User: What is the target, and where does the binder sit?

Expert: It is a DUF4139 domain-containing protein from Sorangium cellulosum, possibly just one domain of it. The site combines strands and loops, mixing hydrophobic side chains with acidic ones. All structures and changes in binding here come from computation, not measurement.

User: The target sequence is: MRVRRTVDEEQETAAITGSRKIRRRVKLSLSNLSRLAKRVLVTERIPVSEVAEVEVALGEAPGWTLDEKDGFLRGRVELPPRGVKTMAFTYELRAGASVVLPF

The starting binder, a 122-residue nanobody, is: QVQLQESGGGLVQAGGSLRLSCAASGRTFSIITMGWFRQAPGKEREFVAAVGRSSGTTYNADSVKGRFTISRDNAKNTVSLQMNSLKPEDTAVYYCAASRYLVKEAKNYAYWGQGTQVTVSS

The two are predicted to dock like this:
Amino acid sequence: MRVRRTVDEEQETAAITGSRKIRRRVKLSLSNLSRLAKRVLVTERIPVSEVAEVEVALGEAPGWTLDEKDGFLRGRVELPPRGVKTMAFTYELRAGASVVLPF
Amino acid sequence: QVQLQESGGGLVQAGGSLRLSCAASGRTFSIITMGWFRQAPGKEREFVAAVGRSSGTTYNADSVKGRFTISRDNAKNTVSLQMNSLKPEDTAVYYCAASRYLVKEAKNYAYWGQGTQVTVSS
């Protein structure tokens, strides 16, 4: 099986307040190179914020289940023989001007 | 451990207004996102509005946009939903909910109140 993972990132800083937004889109391409169907559990993670000034927003995440305690995203996918499937999710980090984002 | 209690539901005529309130108790109110959901009889629970940790970050469902305003008072540990221009289709049990993430899906909220009935008569 082959996995290709890409992350697209956009960052915005508000001119007046200096607050920052970082938007990320994570895409996975899963290829089943075998002649047998496969069931795959995919695990990804988004940040967990312990401070009021840093907020994490989960955007579109079709097929993903968020565990809000630890930020794990889990998705089950069935890959047909020689099949390819894609999975994706988006999230956003929001912070005030003086806060260093944990990456 | 967060406990949530809704108040402010009731019976109102179409075109009227109500203000729902949700009191949160427990630690760390400042690191939770608060939201409102509603459930009409025979339907699934639907997202109404959410407010993040910082002021100015809100989401509203399209069906209530321009009519409902969610707000947050960190000094009182409360979130409110101002409901204006009410319609009969707004009739539902309204639930307050909390999560560590700013999310719109009910499955991503860990804590729930018991609900308050809102009935809009024509």

Numbering is sequential along each chain, not by an antibody scheme. In the first trial, is I32Y harmful or helpful?

Expert: Helpful, the prediction says, so it becomes the current lead. Neither isoleucine nor tyrosine at this CDR1 position holds steady contact with the target, and a few contacts elsewhere fade, so the contacts don't explain the gain.

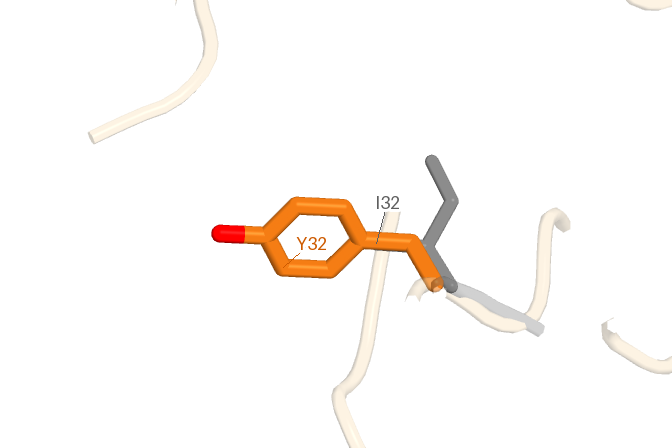
I32Y, with no target residue near enough to draw; close-ups show old side chains in gray, new ones in orange and target residues in blue. Only one of the repeated predictions is pictured each time, with dashes for its possible hydrogen bonds; the description keeps to bonds found in a majority of the models.

User: Up, down or flat: how does Y101G affect binding?

Expert: Far down, as modelled. In CDR3, Tyr101 lies against the target's Ile46, Pro47, Val56, Leu66, Glu68 and Gly71 and hydrogen-bonds to the Pro47 backbone. Glycine yields no reliable complex, suggesting that the ring anchors the binder in this largely hydrophobic patch.

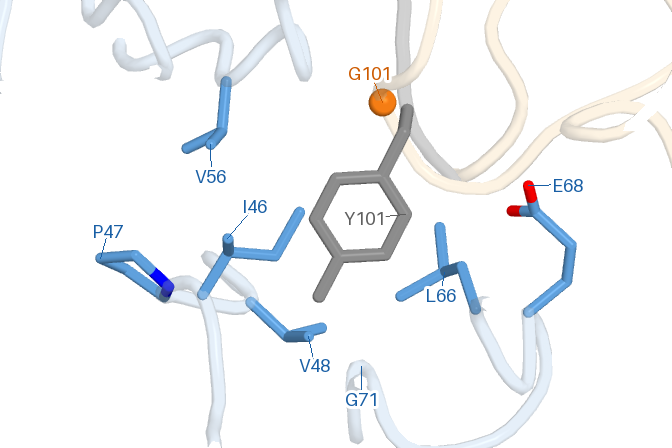
Y101G with target residues including Ile46, Pro47, Val56 and Leu66.

User: Say we engineer G52D+T57N+Y59V into the binder. Gain, loss or no real change?

Expert: A large predicted loss. These CDR2 positions only graze the target's Glu55 and Arg94, yet the variant cannot be placed reliably. Aspartate might repel Glu55, but no mutation is tested alone.

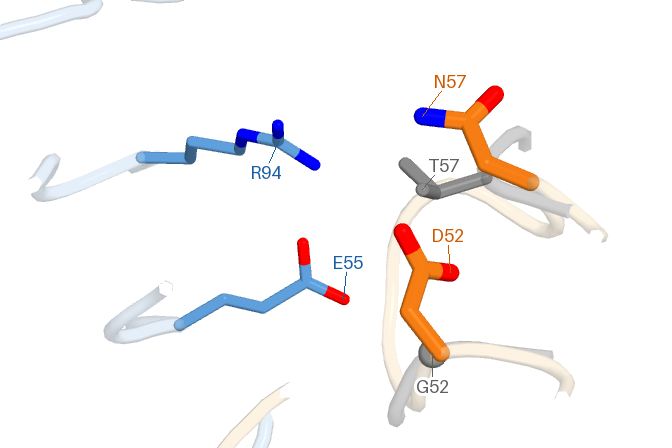
G52D and T57N near the target's Glu55 and Arg94.

User: Is S54R+Y59F+N108H harmful or helpful?

Expert: Harmful, by prediction. In CDR2, Arg54 adds a salt bridge to the target's Glu53, and Phe59 skims Arg94 as tyrosine does. In CDR3, position 108 trades the target's Leu66 for Leu58. A new salt bridge need not mean a better design.

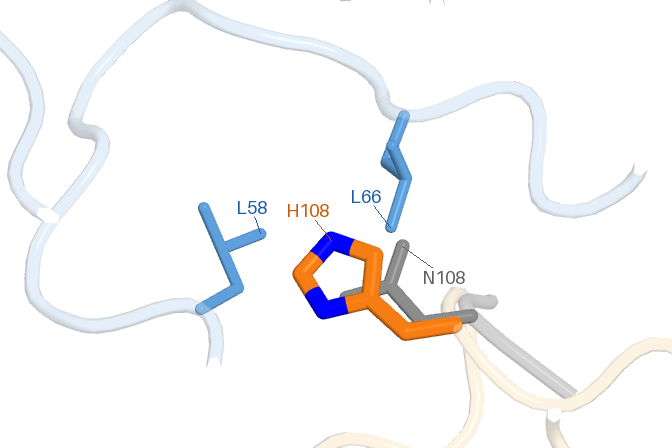
N108H with the target's Leu58 and Leu66.

User: Does R53T+Y59G+R100G send binding up, down or nowhere?

Expert: Sharply down in the model, with no dependable complex. The binder's Arg53 hydrogen-bonds to the target's backbone at Ser49, Val51 and Val54, while Arg100 forms a salt bridge with Glu50. Losing both long, charged side chains probably matters more than losing Tyr59's faint contact.

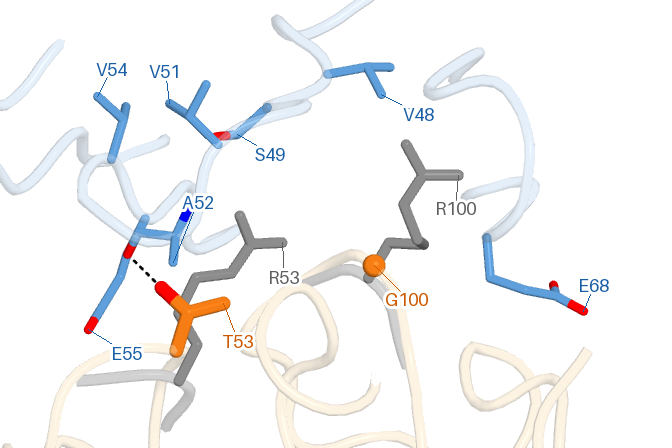
R53T and R100G with target residues including Ser49, Val51, Val54 and Glu68.

User: With A110N, is there a gain, a loss or no real change?

Expert: A computed loss. Both residues at this CDR3 position rest against the target's Glu68, so the contacts don't explain it. The larger asparagine may fit less comfortably.

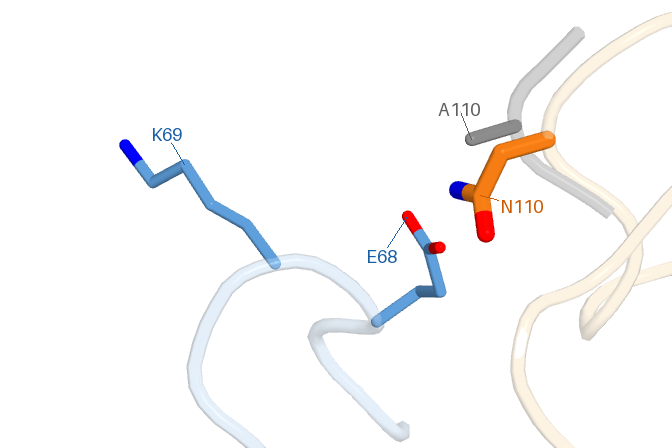
A110N beside the target's Glu68 and Lys69.

User: Would T33I+R53K+K107P hurt or help?

Expert: It is predicted to hurt badly, leaving no trustworthy placement. Thr33 in CDR1 and Lys107 in CDR3 only brush the target's Glu55 and Trp64. Lysine keeps Arg53's charge but lacks its branched array of hydrogen-bond donors, a plausible cause, though proline could also distort CDR3.

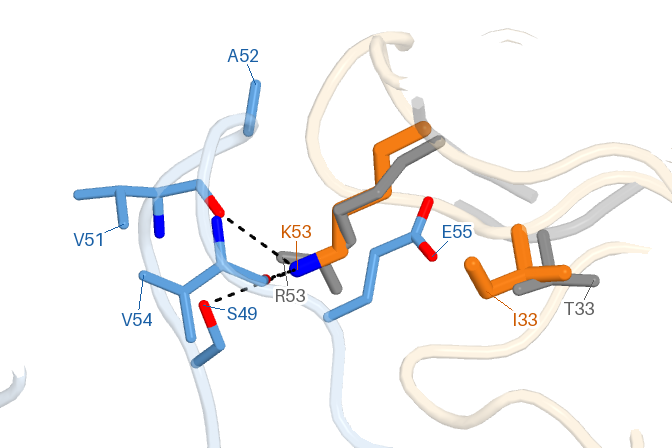
R53K and T33I with target residues including Ser49, Val51, Val54 and Glu55.

User: Up, down or flat for G52A+Y101G+N108V?

Expert: Far down, the model says, and the binder finds no convincing position. Gly52 sits near the target's Glu55 and Asn108 against Leu66, but Y101G does comparable damage alone, so we learn little about those two.

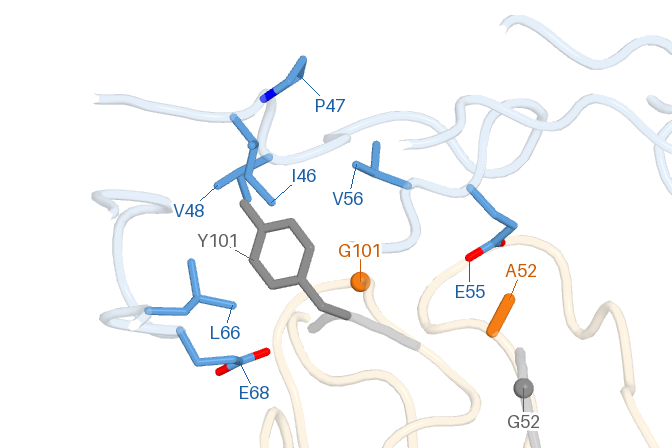
Y101G and G52A with target residues including Ile46, Glu55, Val56 and Leu66.

User: Say we make I31L. Gain, loss or no real change?

Expert: No real change is predicted. In CDR1, leucine settles against the target's Glu50, Val51 and Ala52, a loop that isoleucine hardly reaches, and the binder's Arg100 gains a hydrogen bond to the Ser49 backbone. The added contacts aren't enough to displace the current lead.

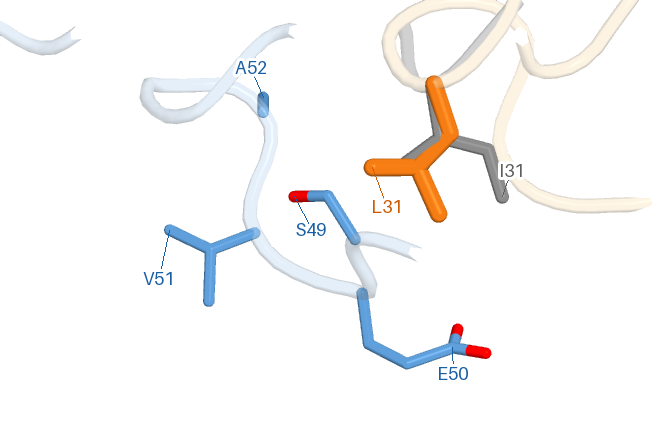
I31L beside the target's Ser49, Glu50, Val51 and Ala52.

User: Is S30P+I31L+A110G harmful or helpful?

Expert: Helpful, as computed, and it becomes the current lead. Leu31 makes the same loop contacts, Pro30 grazes the target's Ala52 as serine does, and Gly110 eases off Glu68. Elsewhere, the binder's Tyr59 hydrogen-bonds to Arg94, Arg100 to the Ser49 backbone, and Val103 meets Leu58. Since I31L alone is neutral, the gain seems to need one or both of its companions.

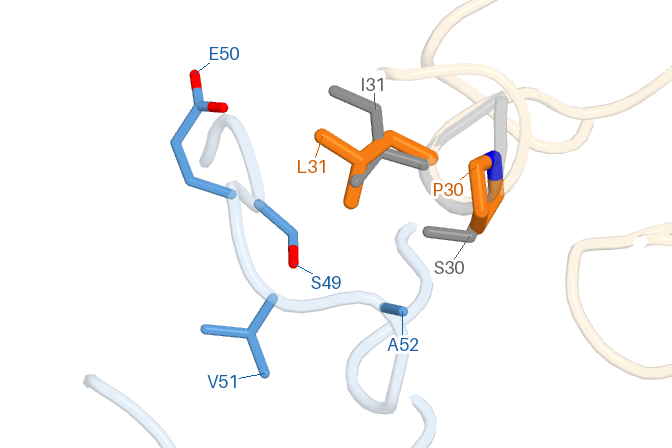
I31L and S30P along the target's Ser49 to Ala52.

User: Which way does L31W+S54N+R100Y move binding, if at all?

Expert: Steeply down, by prediction. Trp31 keeps leucine's contacts and Asn54 adds a hydrogen bond to the target's Ala52 backbone. However, Tyr100 gives up the Glu50 salt bridge and the Ser49 hydrogen bond, and the binder's Arg53 and Tyr101 lose contacts too. Removing positive charge beside an acidic loop is a likely contributor.

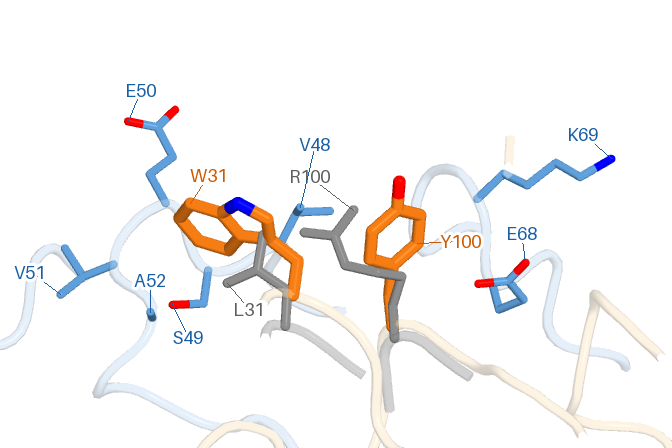
L31W and R100Y with target residues including Ser49, Glu50, Val51 and Glu68.

User: Gain, loss or no real change from Y101M+N108D+G110N?

Expert: A heavy predicted loss, without a credible complex. Methionine lacks Tyr101's ring and hydroxyl, Asp108 would bring charge beside the target's Leu66, and Asn110 adds bulk near Glu68. Any of them could contribute.

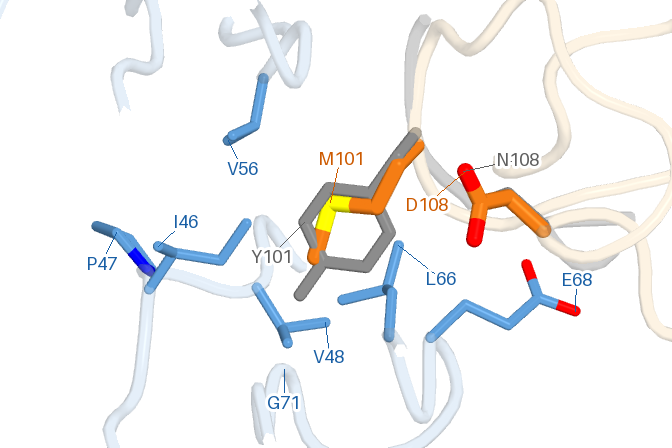
Y101M and N108D with target residues including Ile46, Pro47, Val56 and Leu66.

User: Is S99T harmful or helpful?

Expert: Neither, going by the prediction. Both residues at this CDR3 position just skirt the target's Glu68. The binder's Gly110 gains a backbone hydrogen bond to Glu68 while Tyr59 and Arg100 shed some contacts, and the current lead stays.

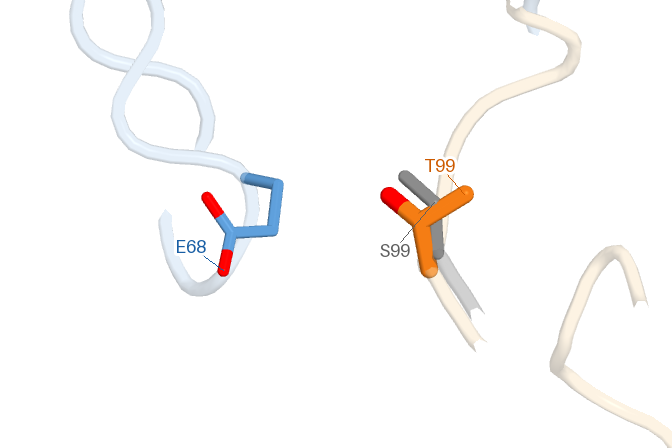
S99T near the target's Glu68.

User: Up, down or flat with L102H?

Expert: Down, as modelled. In CDR3, Leu102 lies over the target's Glu55 and Ala57 and pairs backbone to backbone with Val56 and Leu58. Histidine keeps all this and adds a hydrogen bond to Glu55, so the contacts alone don't explain the drop. A nonpolar side chain may simply cover this strand better.

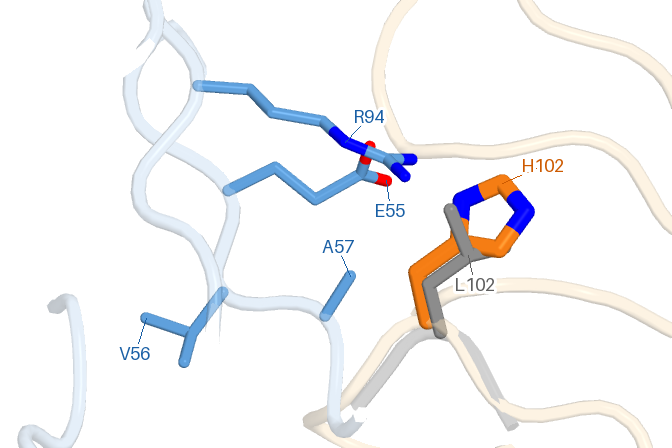
L102H with the target's Glu55, Val56, Ala57 and Arg94.

User: Suppose we introduce L31R+R100T+Y111H. Gain, loss or no real change?

Expert: A predicted loss. Arg31 hydrogen-bonds to the target's Glu50 backbone but leaves Val51 and Ala52. Thr100 adds hydrogen bonds to Glu68 but forfeits the Glu50 salt bridge, while position 111 in CDR3 stays peripheral. The new polar contacts apparently don't repay what goes.

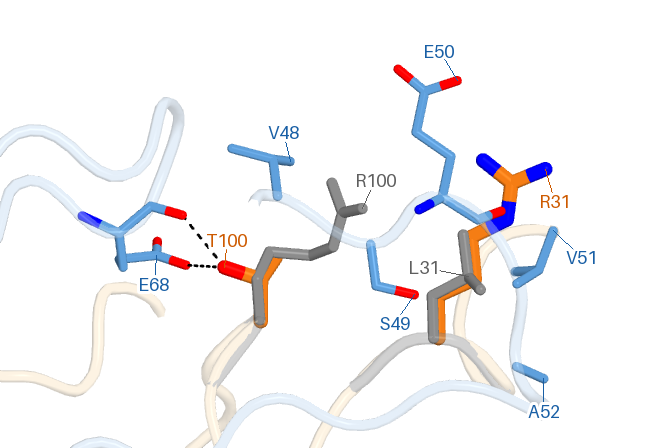
R100T and L31R with target residues including Glu50, Val51, Ala52 and Glu68.

User: Does L31Y hurt or help?

Expert: It hurts, the model says. Tyrosine touches the same three target residues as leucine, but the binder's Arg53 loses its hydrogen bond to the Ser49 backbone. Trp31 coincides with that same loss, so a bulky ring may disturb the neighbouring network.

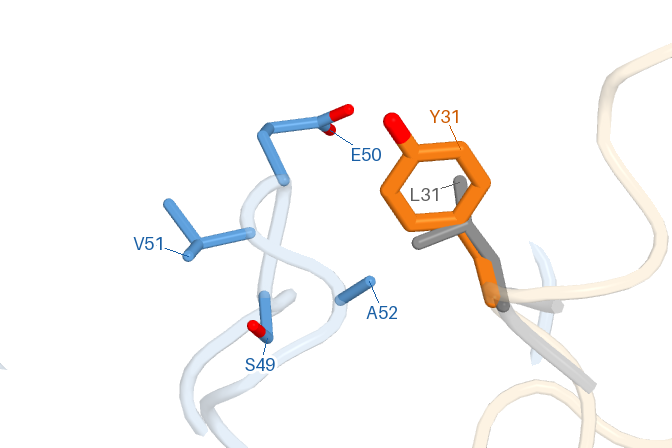
L31Y beside the target's Ser49, Glu50, Val51 and Ala52.

User: Is binding up, down or flat with G52P+S99L+G110Y?

Expert: Predicted to be far down, with no well-defined complex. Three small residues that hardly contact the target's Glu55 or Glu68 become larger or more rigid. Crowding or altered loop shape could be responsible.

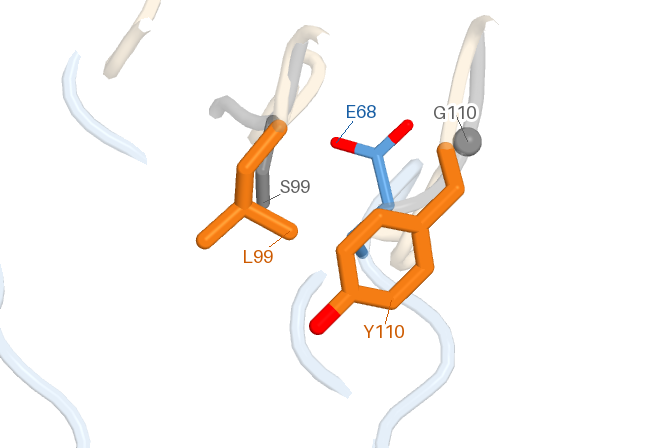
G110Y and S99L near the target's Glu68, with the variant laid onto the earlier design's pose.

User: And L31N+R53Y+K107N: gain, loss or no real change?

Expert: A large computed loss. Tyr53 keeps hydrogen bonds to the target's Val54 and Glu55 but not to Ser49 or Val51. Asn31 loosens from the same loop, and Asn107 drifts from Trp64. A weaker hold on that loop probably outweighs the binder's new Ser54 contacts with Glu55.

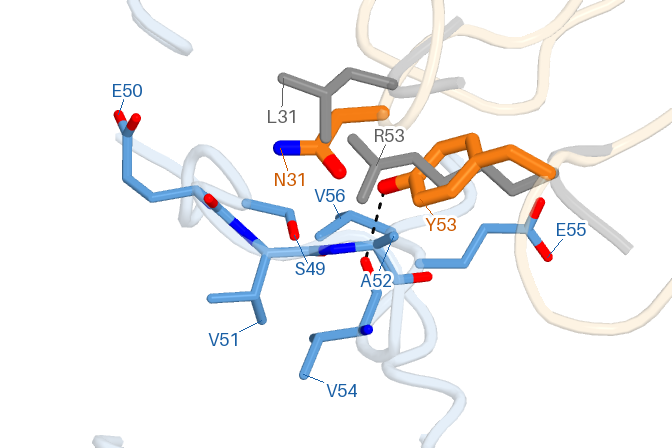
R53Y and L31N with target residues including Ser49, Val51, Val54 and Glu55.

User: Is S99R+Y101I+G110P harmful or helpful?

Expert: Harmful, by prediction. Arg99 and Pro110 both press against the target's Glu68. Ile101 retains Ile46, Val48, Val56 and Leu66 but loses Pro47, Glu68, Gly71 and the hydrogen bond, suggesting that it only partly replaces tyrosine.

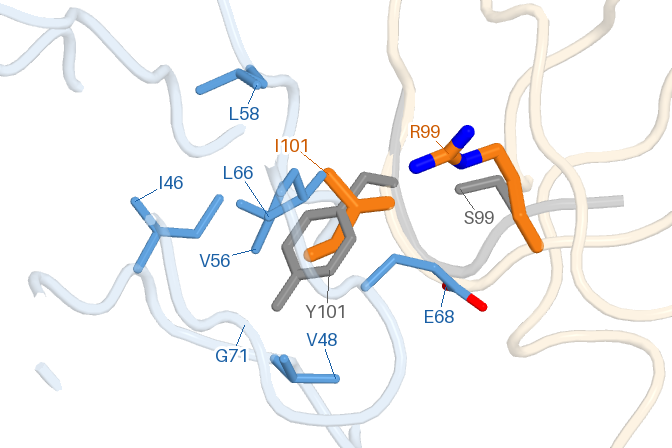
Y101I and S99R with target residues including Ile46, Val56, Leu66 and Glu68.

User: Which design is best overall?

Expert: The one carrying S30P+I31L+I32Y+A110G. It is predicted to bind far better than the start, with moderate confidence in the modelled interface.

Its sequence is: QVQLQESGGGLVQAGGSLRLSCAASGRTFPLYTMGWFRQAPGKEREFVAAVGRSSGTTYNADSVKGRFTISRDNAKNTVSLQMNSLKPEDTAVYYCAASRYLVKEAKNYGYWGQGTQVTVSS

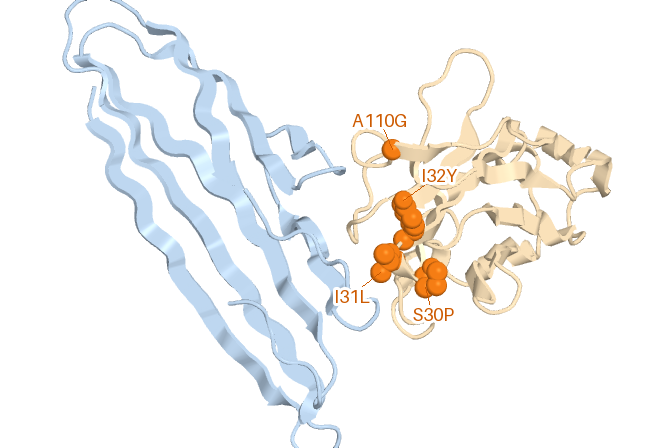
The final complex, with the target pale blue, the binder pale orange and side chains that differ from the start as orange spheres.

User: So what does this target want from a binder?

Expert: The predictions favor tyrosine at binder position 101, filling the hydrophobic patch and hydrogen-bonding to the target's Pro47 backbone. They favor leucine at 102, where the backbone pairs with the target's strand, with Val103 and Asn108 covering the target's Leu58 and Leu66. Arginines at 53 and 100 appear to hold the target's Ser49 to Val54 stretch through hydrogen bonds and a salt bridge, though neither is mutated alone.

Around that core, the predictions favor an aliphatic side chain at 31, tyrosine at 32 and a small residue at 110, with Pro30 and the Arg94-contacting Tyr59 as less certain supports. They argue against shrinking Tyr101, replacing either arginine, placing a ring at 31 or trading nonpolar cover for an extra polar contact.